# Nanobody design against a celeriac lipid-transfer protein

The target was non-specific lipid-transfer protein 2 from Apium graveolens var. rapaceum.

Target sequence: ATCSAVQLSPCLAAITKNTPPSAACCNKLKEQKPCLCGYLKDPNLKNYVNSPGARKTASSCGVALKC

Starting nanobody, numbered sequentially along its chain: QVQLVESGGGSVQAGGSLRLSCAASGNIDSIELFGWFRQAPGKEREGVAALERSSGRTYYADSVKGRFTVSLDNAKNTVYLQMNSLKPEDTALYYCAAARLGGFPFWDHEVIYDYWGQGTQVTVSA

All structures and binding effects described here were computed, and none was measured.

## CDR3 and the target's helices

Round 1 changed the binder's CDR3 loop, G to P at position 102 and F to Y at position 104. G102 had made a backbone hydrogen bond to target Y48, and F104 had rested on target L45. Against the starting design, the variant ranked higher for predicted binding and became the template, the best design so far and the basis for further changes. P102 kept the bond and settled against target N47 and Y48, while Y104 reached N44 as well as L45. Proline may also have stiffened the loop, though either change could explain the gain.

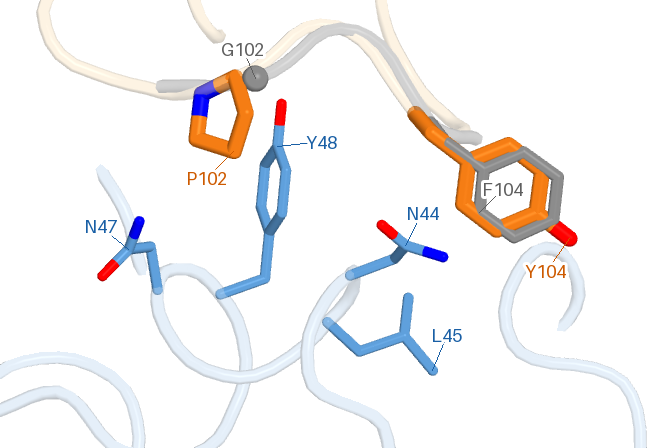
G to P at position 102 and F to Y at position 104 by target N44, L45, N47 and Y48, with old side chains gray, new ones orange and target residues blue. These views use one predicted model apiece and draw its polar contacts as dashes; a bond that most other predictions lack is treated as absent in the text.

Round 2 changed F to L at position 106 and V to A at position 111. F106 had touched target V6, S9, L12 and Y48; V111 had touched L12, A13 and K17, with a backbone hydrogen bond to K17. Severe impairment of binding was predicted, and the template stayed. The variant could not be placed reliably, perhaps because the smaller side chains covered too little hydrophobic surface.

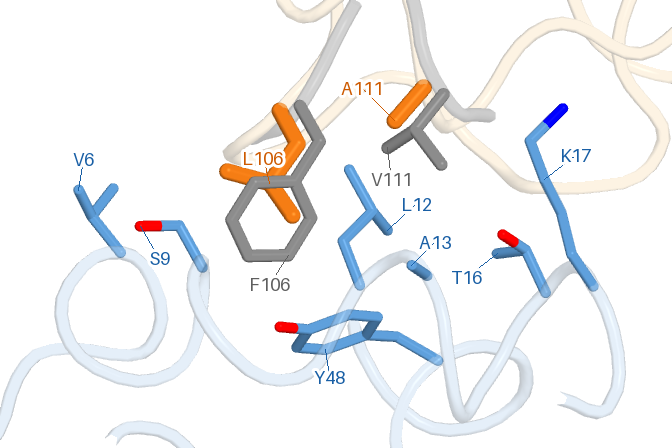
F to L at position 106 and V to A at position 111, near target L12, K17 and Y48.

Round 3 changed R to S at position 100 and H to Y at position 109. R100 had lacked a stable partner, while H109 had lain against target S9 and L12. Predicted binding strength grew, and both changes entered the template. S100 stayed out of steady contact and Y109 kept the same neighbours. The larger ring may have covered them better, but an indirect effect of removing arginine was also possible.

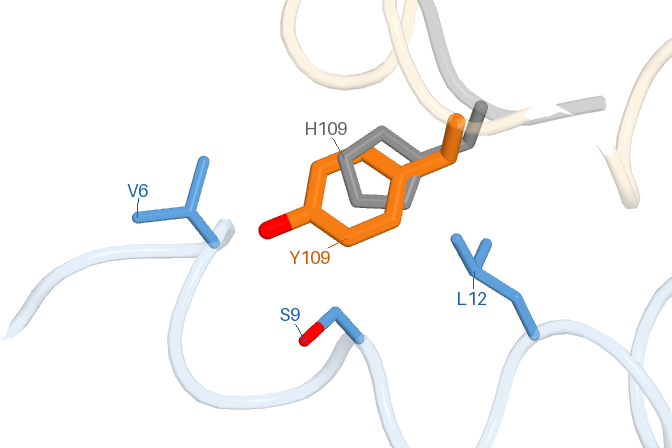
H to Y at position 109, near target V6, S9 and L12.

## Around target A5 and L12

Round 4 changed E to K at position 32, in CDR1, and F to Y at position 106. E32 had made no lasting contact; F106 had met target A5, V6, S9, L12 and Y48. The variant ranked about equally with the template for predicted binding and was not kept. K32 grazed target N47, and Y106 left V6 but hydrogen-bonded to the A5 backbone. Gains and losses may have cancelled.

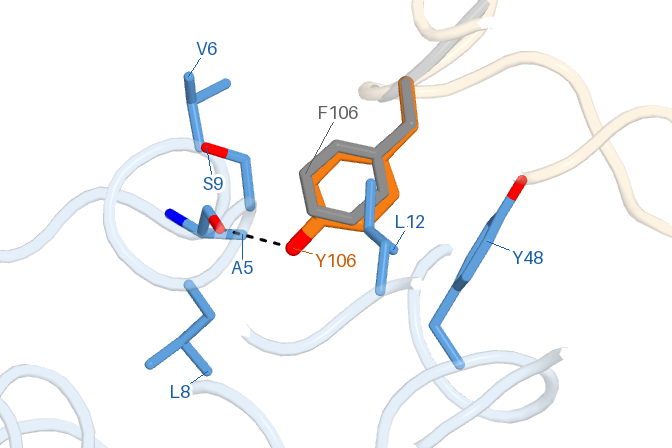
F to Y at position 106, near target A5, L12 and Y48.

Round 5 again changed F to Y at position 106, now with D to N at position 108, where aspartate had had no steady partner. Enhanced binding was predicted, and this variant became the template. Y106 bonded to the backbone of target A5 and touched A5, L12 and Y48, while N108 found no stable contact. Since round 4 had the same bond, it alone could not explain the difference. Removing the charge at 108 may have helped, or K32 may have masked a benefit of tyrosine.

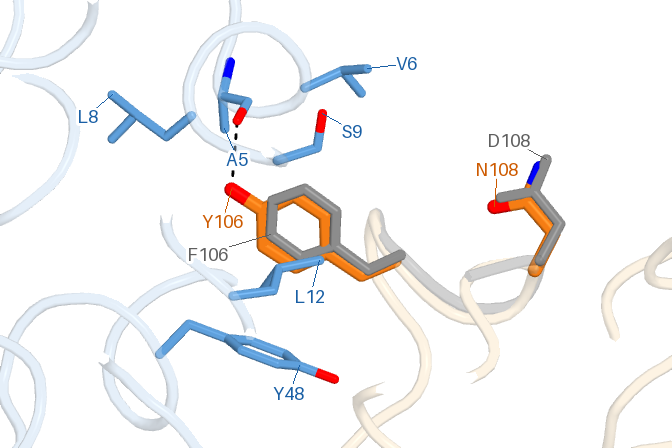
F to Y at position 106 and D to N at position 108, with target A5, L12 and Y48.

## The N44–L45 and S9–L12 patches

Round 6 changed Y to L at position 104 and Y to F at position 109. Y104 had covered target N44 and L45, and Y109 had covered S9 and L12. Predicted binding strength shrank, so the template stood. L104 lost L45, whereas F109 kept both neighbours. Leucine's shorter reach or the missing hydroxyls could have been responsible.

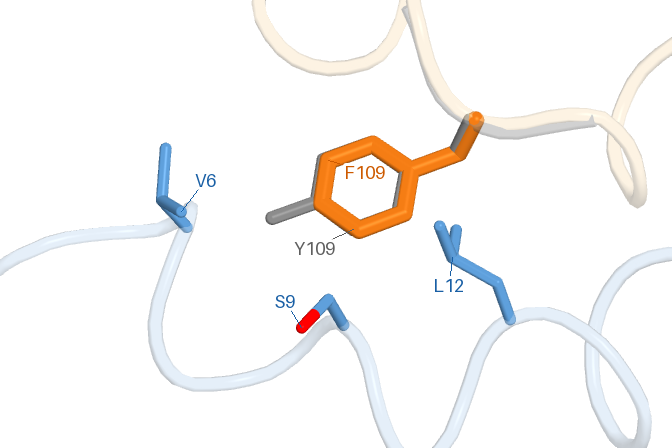
Y to F at position 109, near target V6, S9 and L12.

Round 7 changed R to L at position 57, in CDR2, and P to Y at position 105. R57 had brushed target N44, and P105 had sat against V6 and L45. The variant ranked far below the template for predicted binding and was dropped. L57 made no steady contact. Y105 met target A5, N44 and L45 and hydrogen-bonded to D42, and binder Y106 gained L45. However, binder P102 no longer rested on target Y48, nor Y104 on L45, suggesting that the new contacts came at the cost of the loop's fit.

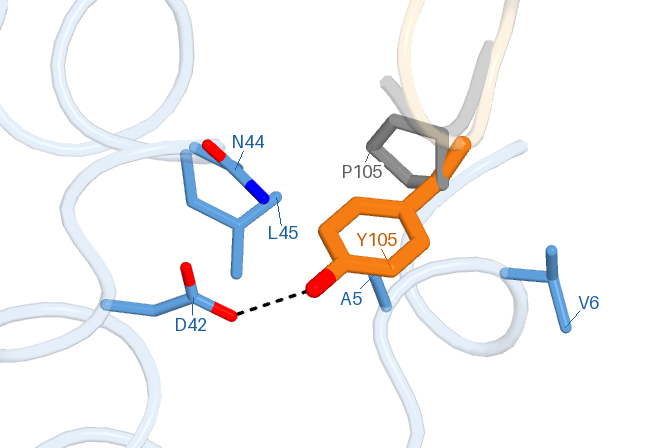
P to Y at position 105, near target A5, D42, N44 and L45.

Round 8 changed Y to F at position 104 and Y to H at position 109, restoring the starting residues over target N44 and L45 and over S9 and L12. The predicted effect was impaired binding, and both tyrosines stayed. The new rings touched the same residues, so the contacts did not explain the loss.

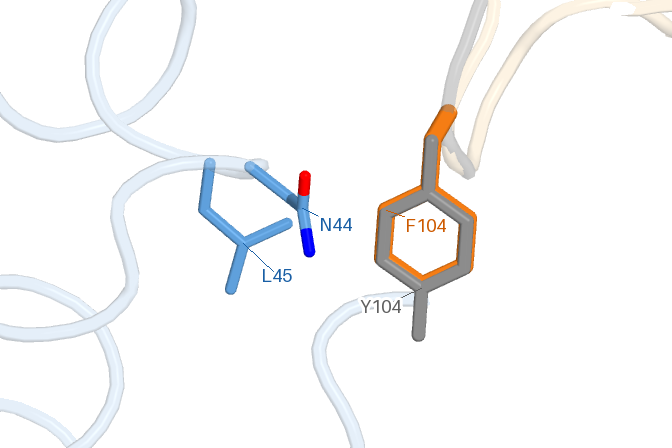
Y to F at position 104, near target N44 and L45.

## Between target L12, T16 and Y48

Round 9 changed L to Y at position 101 and Y to T at position 106. L101 had bridged target T16, N47 and Y48; Y106 had touched A5, L12 and Y48 and bonded to A5. Expected binding strength shrank sharply, leaving the template in place. No dependable bound structure emerged. Crowding at 101 and loss of the ring at 106 were both plausible causes.

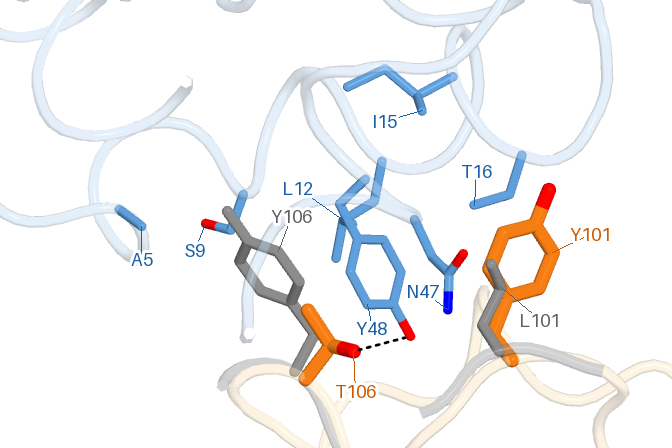
L to Y at position 101 and Y to T at position 106, near target L12, T16 and Y48.

Round 10 changed L to I at position 101, beside target T16, N47 and Y48, and D to H at position 114, where aspartate had formed a salt bridge with target K17. The variant ranked far lower than the template for predicted binding and was set aside. I101 lost T16, and binder P102 stopped resting on Y48. H114 touched K17 and bonded to the T16 backbone, probably a poor trade for a charge pair, though isoleucine could have been as costly.

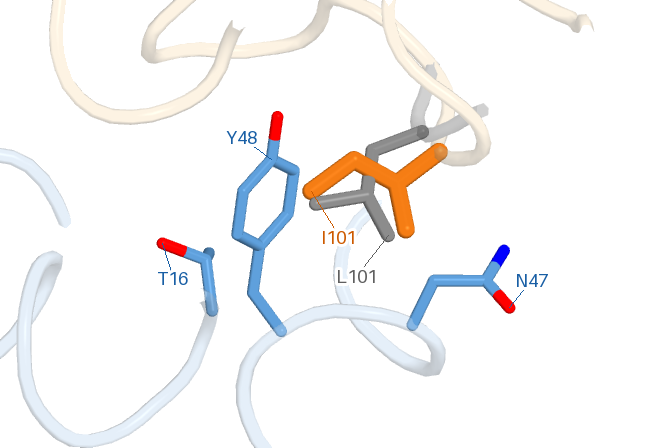
L to I at position 101, near target T16, N47 and Y48.

Round 11 changed L to G at position 101 and Y to N at position 106, replacing residues that had both leaned on target Y48. A large impairment was predicted, and neither change was kept. The binding geometry was uncertain. Glycine and the small, polar asparagine presumably left hydrophobic target surface uncovered.

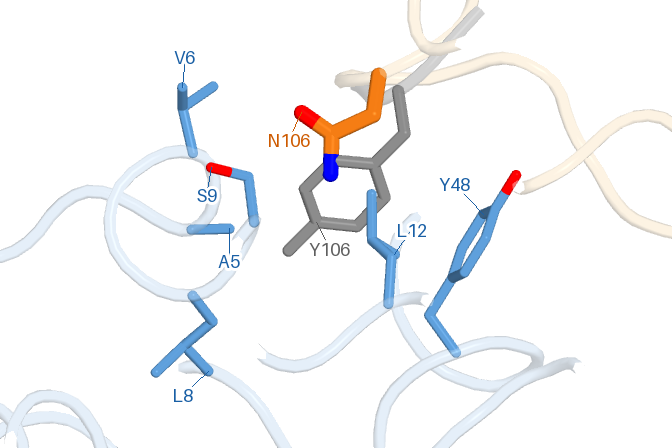
Y to N at position 106, overlaid on the template's pose near target A5, L12 and Y48.

Round 12 changed Y to V at position 106 and Y to I at position 109, whose rings had shared target L12. Computed binding strength fell steeply, and the template held. No trustworthy placement was found. Both replacements were hydrophobic, which suggested that this patch also needed the reach or flat face of a ring.

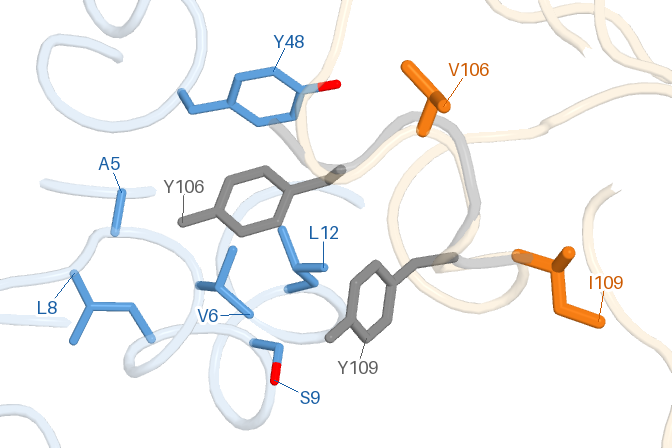
Y to V at position 106 and Y to I at position 109, overlaid on the template's pose near target S9, L12 and Y48.

## The loop from target N47 to K17

Round 13 changed P to Q at position 102 and Y to H at position 109. P102 had nestled against target N47 and Y48, and Y109 against S9 and L12. The variant ranked below the template for predicted binding and was discarded. Q102 kept the backbone bond to Y48 and added a bond to N47, but no longer lay against Y48. H109 kept its neighbours, while binder L101 lost target T16 and Y104 lost N44, hinting at a shifted loop.

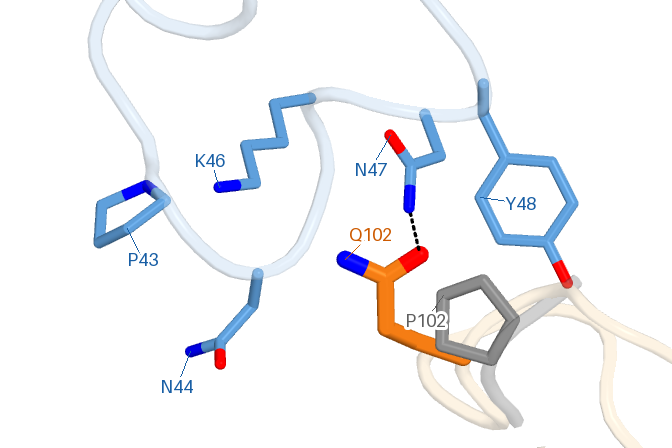
P to Q at position 102, near target N44, N47 and Y48.

Round 14 changed P to Y at position 105 and Y to E at position 113. P105 had touched target V6 and L45, and Y113 had made a backbone hydrogen bond to K17. Heavily impaired binding was predicted, so the template remained. The complex could not be modelled with confidence. Together with round 7, this cast suspicion on tyrosine at 105 without isolating it.

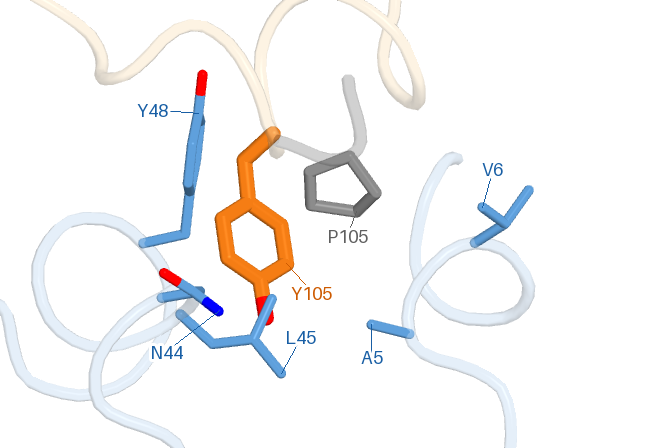
P to Y at position 105, overlaid on the template's pose near target V6 and L45.

Round 15 changed R to L at position 57, which had skimmed target N44, and L to I at position 101, which had spanned T16, N47 and Y48. Predicted binding strength shrank greatly, and the pair was dropped. L57 had no stable partner, I101 again missed T16, and binder P102 and I112 no longer rested on target Y48. Isoleucine branches closer to the backbone than leucine and may have displaced its neighbours, although losing R57 could also have mattered.

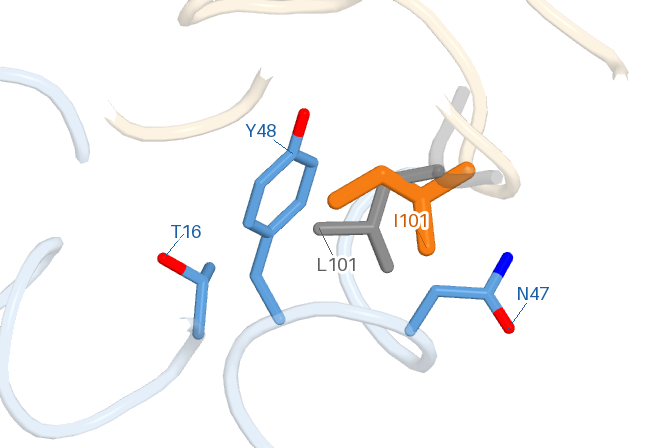
L to I at position 101, beside target T16, N47 and Y48.

Round 16 changed P to M at position 102 and Y to W at position 113. The old residues had made backbone bonds to target Y48 and K17 respectively, with proline also lying against N47 and Y48. The variant ranked far lower for predicted binding, and the template stayed. With no reliable structure, a looser loop and excess bulk were only possible explanations.

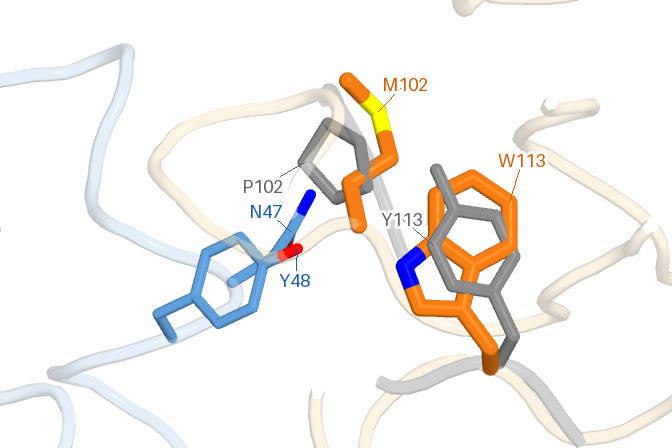
P to M at position 102 and Y to W at position 113, overlaid on the template's pose with target N47 and Y48.

Round 17 changed R to G at position 57 and P to A at position 102, replacing residues that had brushed target N44 and rested on N47 and Y48. A major impairment was predicted, and neither change carried forward. G57 lacked steady contact, and A102 retained only the backbone bond to Y48. Proline's ring probably mattered, but every variant lacking R57 had also fared badly.

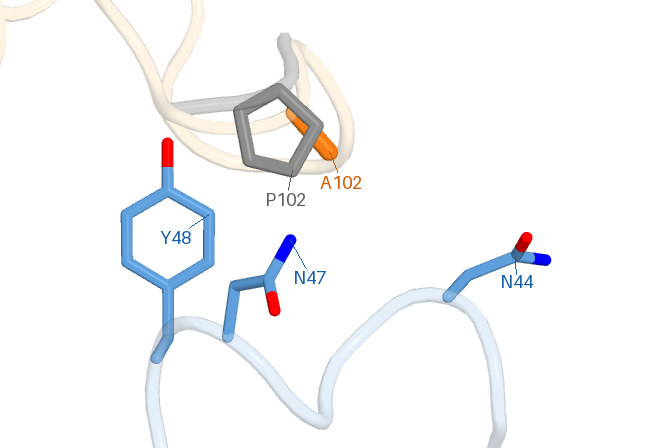
P to A at position 102, near target N44, N47 and Y48.

Round 18 changed Y to F at position 109, over target S9 and L12, and V to L at position 111, against L12, A13 and K17. Modelled binding strength shrank sharply, and the template stood. Both residues kept their neighbours, L111 added a backbone bond to K17, and binder P105 gained target A5. These contacts did not account for the decline.

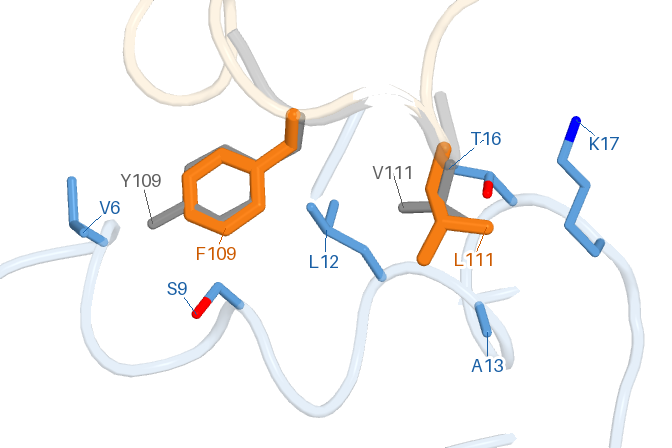
Y to F at position 109 and V to L at position 111, near target S9, L12, A13 and K17.

## The whole interface

The best design came from round 5 and carried S100, P102, Y104, Y106, N108 and Y109. It ranked far above the start for predicted binding, with a confidently modelled interface.

Final sequence: QVQLVESGGGSVQAGGSLRLSCAASGNIDSIELFGWFRQAPGKEREGVAALERSSGRTYYADSVKGRFTVSLDNAKNTVYLQMNSLKPEDTALYYCAAASLPGYPYWNYEVIYDYWGQGTQVTVSA

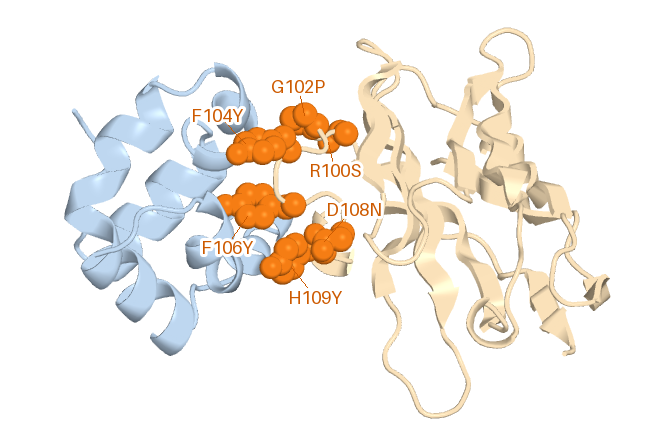
The final complex, with the target pale blue, the binder pale orange and side chains that differ from the start as orange spheres.

The predictions favored a CDR3 that spread aromatic and hydrophobic side chains around target L12 and Y48: leucine at 101, prolines at 102 and 105, tyrosines at 104, 106 and 109, valine at 111 and the unchanged isoleucine at 112. Polar links completed the fit, with backbone bonds from binder P102 to target Y48 and Y113 to K17, a bond from Y106 to the target's A5 backbone, and a salt bridge from D114 to target K17.

Because changes came in pairs, each preference remained an inference. The predictions argued against non-aromatic residues at 106, replacing either proline, reshaping 101 or 111, and giving up R57, Y113 or D114. They tended to favor preserving the loop's close fit over gaining a hydrogen bond at its expense.